The binder covered a largely helical face of the hemerythrin HHE cation binding domain-containing protein from Insolitispirillum peregrinum, where nonpolar side chains lay among charged ones beside a short loop.

Target sequence: MPEEKISRLSDGVASFIRLEKQHQELLWLSGEVRLAACDAEEHRFQTHIRDLLRGVRAHFAEEEYVLRLWLDLDLLKGHAQEHRDLLTILQDSIEAAQRTALSWGVRVKVTEVIEHLLLREITEDDPHILDLARKVVDLGR

Starting sequence of the 86-residue minibinder: MDEFLDRAFDRVYDMADRVERRTGDPRITRETRRLLSEGLDLYLDFYERAASSSSGRLSPRDRREVARRLGRVYRRLRRLLREARR

A model of the two together, with the target as the first chain:
Amino acid sequence: MPEEKISRLSDGVASFIRLEKQHQELLWLSGEVRLAACDAEEHRFQTHIRDLLRGVRAHFAEEEYVLRLWLDLDLLKGHAQEHRDLLTILQDSIEAAQRTALSWGVRVKVTEVIEHLLLREITEDDPHILDLARKVVDLGR
Amino acid sequence: MDEFLDRAFDRVYDMADRVERRTGDPRITRETRRLLSEGLDLYLDFYERAASSSSGRLSPRDRREVARRLGRVYRRLRRLLREARR
């Protein structure tokens, strides 16, 4: 097997491990946002919710890059559109949650919506498509 | 907060969750998430109205508007649920 193909397969496996670690970090962070809102801790809330948006953007971008190496473009385009739509909702929800006029009870409700959307994407939609890509990588080994 | 408003939004949230659990069609998923976002925007808008009032509660007129607008979002989601089950 050519050295370049071996290097790409090794990079692919490392990328899947990194993506999986990112899933756990995002789930943890979304929980921390909710806890900060429940504790009415403004500084923690603002810090964690900003980190969450940044992390989701970075994760989706990296996931799409990795998937582009292994999956059919039509399948990838559909998934990438779902990511863009979700990011729009998340960004709008986070901006809404940052407004100072909102009570902490409302901010908790907003973070519950955010957590719901992320949990579904990270535990259902992303693992499914990553499993397909992982099978392609495994077959090339 | 306003119990009527909270219940109206919770119905939207629960229905959106049900649609997403039933569908593998990305078109239905996209519309469901858009409707959930619309519902959240409406919820926040009415919340701000209630918070700006002297009572901290929605007026009877605003409660009727909540029922109308969030009810419409709910019914559109319910229609998607029926489509997802086919």

All structures were computed, and effects on binding were inferred from the modelled interfaces rather than measured. Each mutant was compared with the reference, the best design up to that point, beginning with the starting sequence.

## Mutant 1

L40F+L44A was a far poorer predicted binder. On the binder's second helix, L40 had rested against target V113 and L44 against target L102. The mutant could not be placed reliably, so crowding by phenylalanine and a gap left by alanine remained only possibilities.

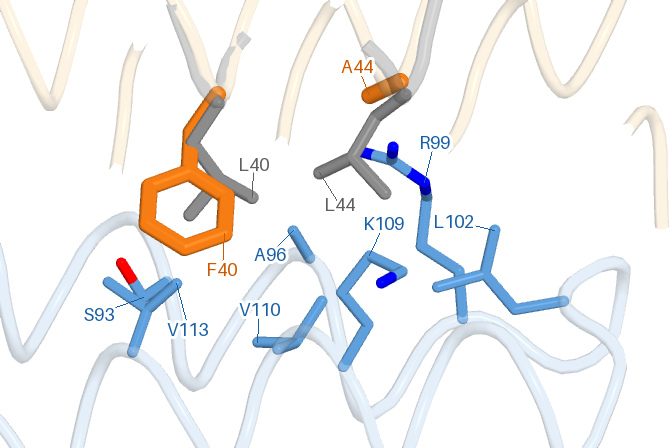
L40F+L44A overlaid on the reference pose near target L102, V110 and V113, with old side chains gray, new ones orange and target residues blue. Only one of the repeated predictions is pictured each time, with dashes for its possible hydrogen bonds; a bond that most other predictions lack is treated as absent in the text.

## Mutant 2

With F9E+E20S, predicted affinity fell. In the first helix, F9 had covered target V113, while E20 hydrogen-bonded to target H116 and touched R120. No dependable pose emerged; a charge beside valine or the shorter reach of serine could have been responsible.

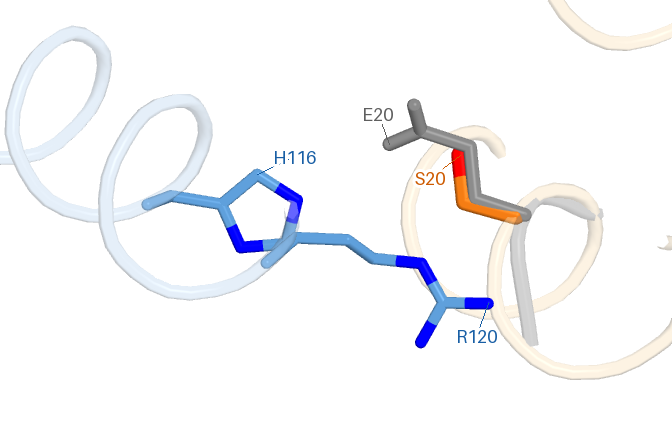
E20S overlaid on the reference pose beside target H116 and R120.

## Mutant 3

L40D was predicted to destabilize the complex. The binding geometry became uncertain, plausibly because a carboxylate replacing the leucine against target V113 would have to shed water without gaining a polar partner.

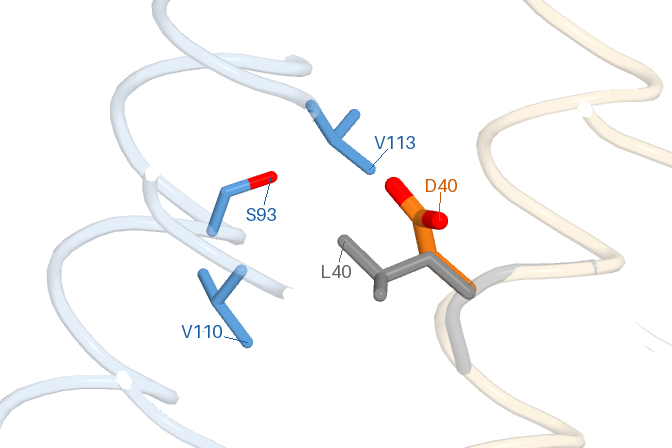
L40D overlaid on the reference pose among target S93, V110 and V113.

## Mutant 4

D10L+R21W was expected to be a weaker binder. These first-helix changes removed both the salt bridge from D10 to target K109 and the like-charge approach of R21 to target R120. Losing the bridge may have outweighed any relief, although no trustworthy pose was available to show this.

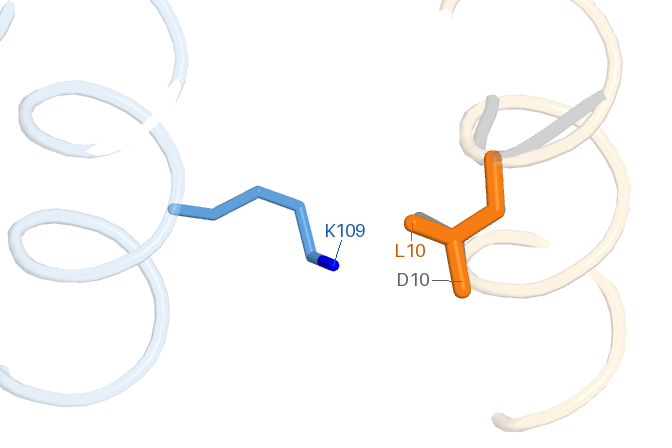
D10L overlaid on the reference pose beside target K109.

## Mutant 5

The modelled interface deteriorated with D17N+E20L, and the binder's placement was unresolved. D17 had touched target H116, and E20 had hydrogen-bonded to it. Leucine could not preserve that bond, and removing both acids perhaps weakened attraction to nearby target R120.

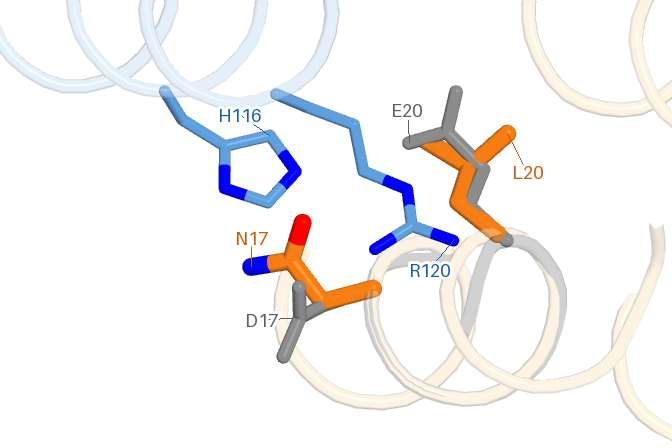
D17N+E20L overlaid on the reference pose near target H116 and R120.

## Mutant 6

Y13F left predicted affinity essentially unchanged. Phenylalanine lay against target V113 and H116 just as tyrosine had, suggesting that the hydroxyl contributed little at this first-helix position. The reference was retained.

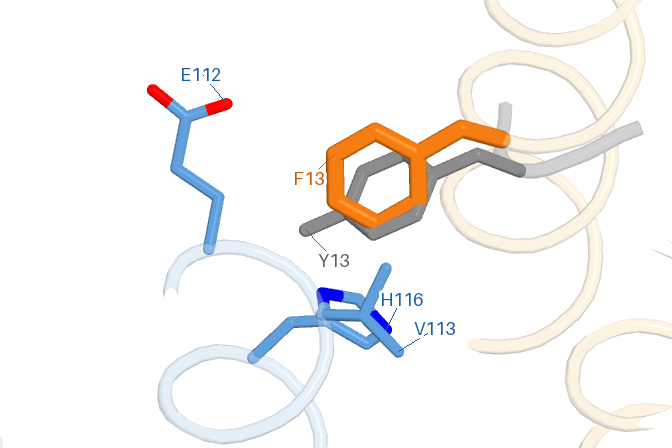
Y13F beside target E112, V113 and H116.

## Mutant 7

Y13L+R33I was a poorer predicted binder. Y13 had contacted target V113 and H116, while R33, on the second helix, had lain across target L117 and formed salt bridges with E121 and D125. Isoleucine could not supply that charge, a plausible cost, but the pose was too uncertain to interpret.

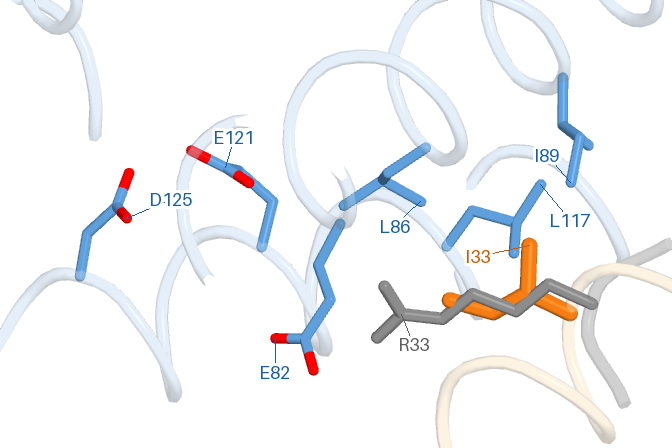
R33I near target L117, E121 and D125.

## Mutant 8

T29A+Y47H was predicted to stabilize the complex and became the reference. Second-helix position 29 had no persistent target contact with either residue. Y47 had touched target L102 and V106 and hydrogen-bonded to S103, whereas H47 kept only V106. Meanwhile, binder R33 exchanged target E121 for E124 as a salt-bridge partner. These contacts did not readily explain the gain.

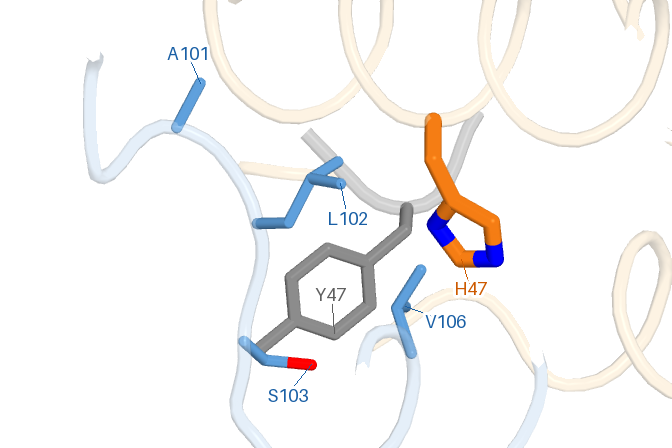
Y47H beside target L102, S103 and V106.

## Mutant 9

Predicted affinity fell sharply with D10E+A51M. D10 had paired with target K109, and A51, late in the second helix, had touched A101 in the target loop. Both replacements were longer and may have fitted badly, but the model settled on no credible arrangement.

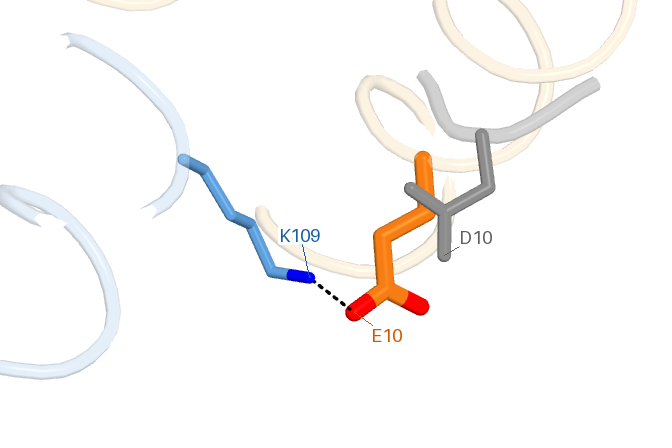
D10E beside target K109.

## Mutant 10

D41M was expected to be a stronger binder and was carried forward. On the second helix, D41 had sat close to the similarly charged target D92, whereas methionine lay against target I89. This single change probably helped by exchanging repulsion for nonpolar contact.

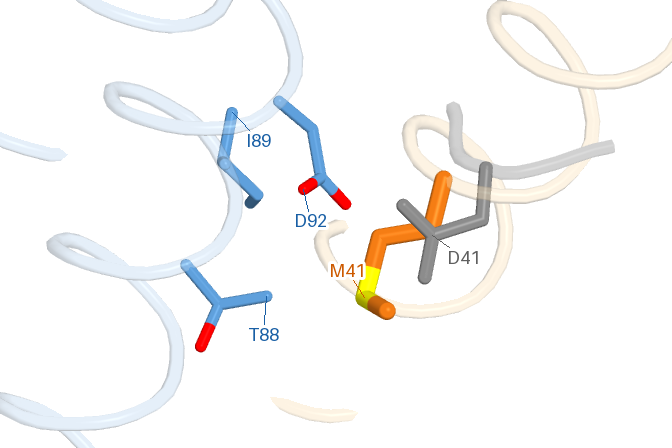
D41M beside target T88, I89 and D92.

## Mutant 11

R30M+A51D was predicted to destabilize the complex. R30, early in the second helix, had formed a salt bridge with target E82; methionine preserved the contact without the charge. D51 only grazed target A101, and binder Y43 lost target V110. Either change could have contributed.

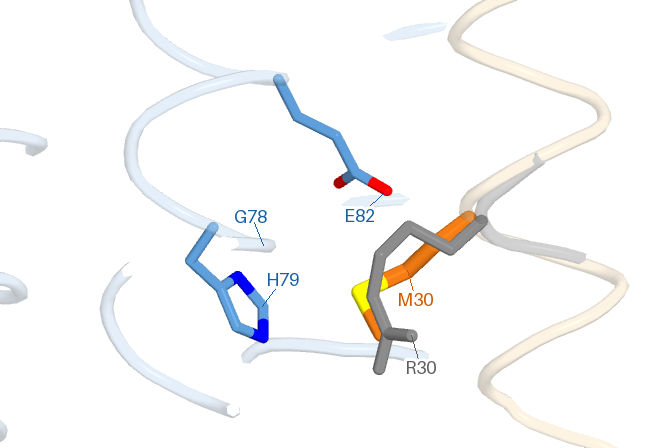
R30M near target G78, H79 and E82.

## Mutant 12

The modelled interface deteriorated severely with R30E+L36E. Attraction between position 30 and target E82 became repulsion, while second-helix position 36 traded nonpolar contact with target V113 for a hydrogen bond to H116. Binder R33 also lost target D125, and binder L40 lost target V110. The new bond apparently could not compensate.

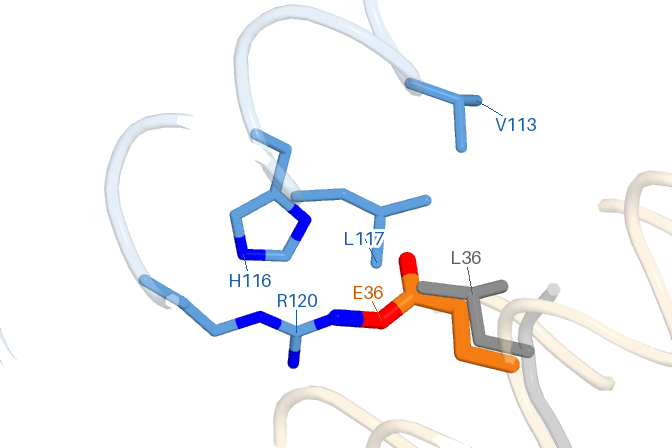
L36E among target V113, H116, L117 and R120.

## Mutant 13

R30Q+H47R was a much poorer predicted binder. Q30 still touched target E82 but could not form a salt bridge, and R47 contacted target L102 in place of V106. Lost charge pairing and a long cation in a nonpolar site were both plausible causes.

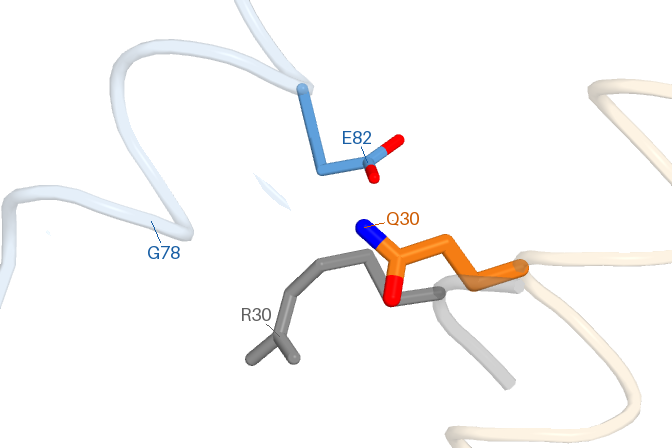
R30Q beside target G78 and E82.

## Mutant 14

L36K+L40A was expected to be a far weaker binder. Like glutamate before it, K36 left target V113 and hydrogen-bonded to H116. L40 had covered target V110 and V113, but alanine scarcely reached I89 and V113. Together, the changes seemingly stripped the nonpolar centre of the interface.

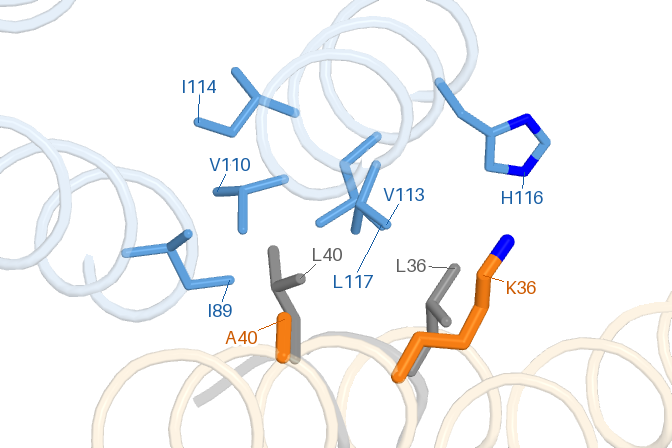
L36K+L40A near target I89, V110, V113 and H116.

## Mutant 15

Predicted affinity rose with F9Y+Y13I, which became the reference. Y9 only brushed target V113, which F9 had covered, while I13 kept that residue and added target K109. Binder R33 gained a salt bridge to target E82. Branched isoleucine may have suited the valine and the lysine's aliphatic stem, although neither change was tested alone.

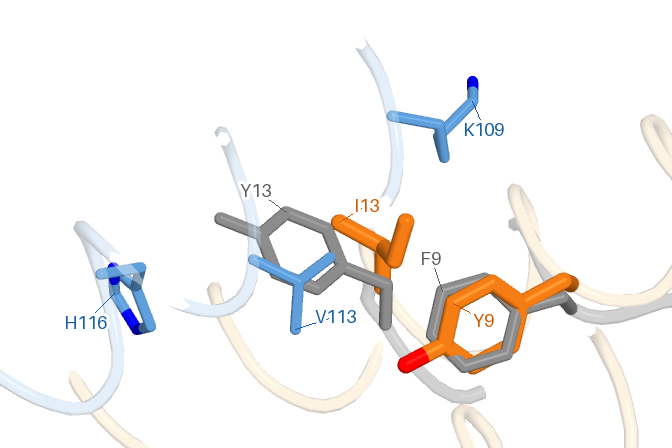
F9Y+Y13I beside target K109, V113 and H116.

## Mutant 16

The modelled interface improved with S37G+A51E, and both changes were kept. On the second helix, S37 had rested against target I89, whereas glycine only skimmed I89 and L117. E51 extended alanine's contact with target A101 to T100 and hydrogen-bonded to the A101 backbone.

Elsewhere, binder R30, L40 and L44 gained contacts with target D125, S93 and A96, respectively, while R30 lost close packing against target E82 and R33 lost its bridge to it. Glycine may have let the helix settle differently, and glutamate may have reached the loop better than the shorter aspartate had.

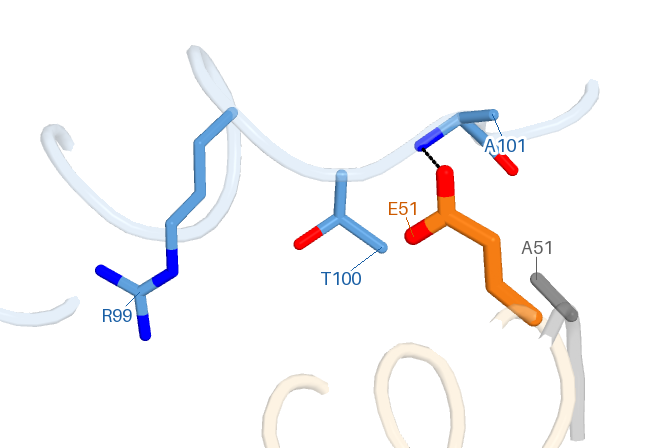
A51E beside target R99, T100 and A101, with the previous binder overlaid on the new pose.

## Mutant 17

E48L+E51Y was predicted to destabilize the complex greatly. Second-helix position 48 exchanged its salt bridge to target R99 for contact with L102. Y51 touched target A101 but lost T100 and the backbone hydrogen bond. Binder L40 and H47 also lost target S93 and L102, respectively. Nonpolar bulk seemed a poor substitute for polar pairing here.

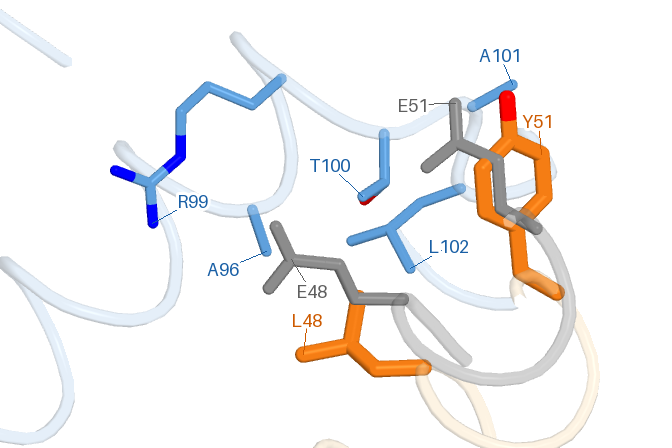
E48L+E51Y near target R99, T100, A101 and L102.

## Mutant 18

With E20Y+P26R, predicted affinity fell steeply. Y20 lay against target H116 and R120 without glutamate's hydrogen bond to H116. At the start of the second helix, R26 reached target H128, where proline had lacked a lasting partner. Binder R30 shifted its packing from target D125 to E82, and binder I13 lost target K109 and V113, suggesting that the first helix had been displaced.

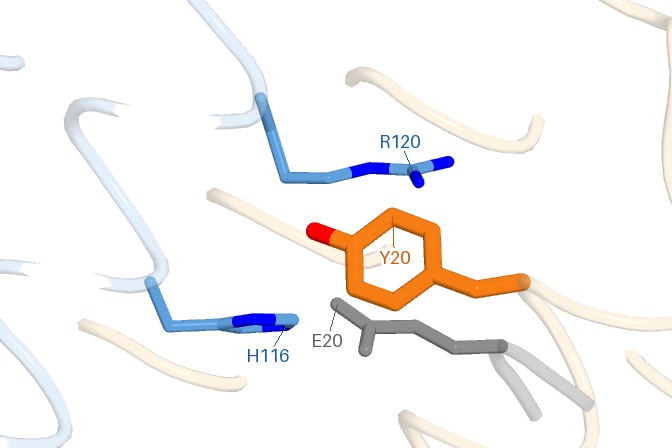
E20Y beside target H116 and R120.

## Mutant 19

D25N+R69K was about as good a predicted binder as the reference, which was retained. Neither position 25, in a binder loop, nor position 69, in the third helix, engaged the target consistently before or after, in keeping with the neutral result.

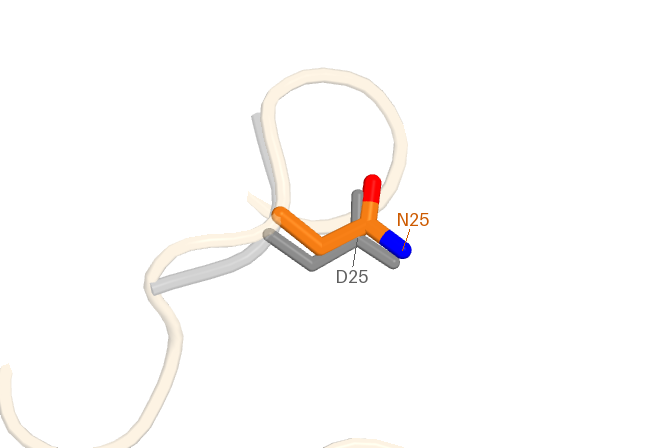
D25N, with no target residue close enough to be drawn.

## The final design and its target

The best design was mutant 16, which carried F9Y+Y13I+T29A+S37G+D41M+Y47H+A51E. It was a far better predicted binder than the start, with a confidently modelled interface.

Final sequence: MDEFLDRAYDRVIDMADRVERRTGDPRIARETRRLLGEGLMLYLDFHERAESSSSGRLSPRDRREVARRLGRVYRRLRRLLREARR

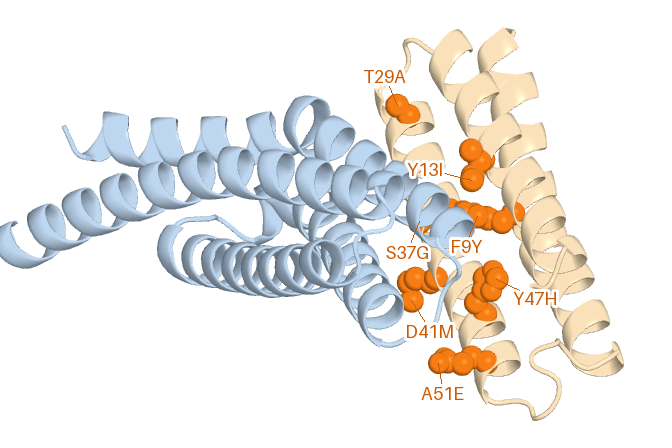
The final complex, with the target pale blue, the binder pale orange and side chains differing from the start shown as orange spheres.

The predictions favored a nonpolar centre, with binder I13, L36 and L40 around target V113, and Y43 and L44 adjoining V110. Position 13 accommodated aromatic rings or isoleucine, and H47 suited target L102 and V106. Position 41, beside target D92, favored methionine over aspartate, and position 37 accepted glycine.

Around this centre, the models favored complementary polar groups: binder D10 for target K109, E20 for H116, E48 for R99 and E51 for the A101 backbone. Binder R30 served target E82, and R33 served E124 and D125.

The predictions argued against charge at binder positions 36 and 40, shrinking or enlarging L40, and replacing the paired acids and arginines. Only L40D and D41M isolated a predicted loss or gain, so the other preferences remained inferences from combined changes.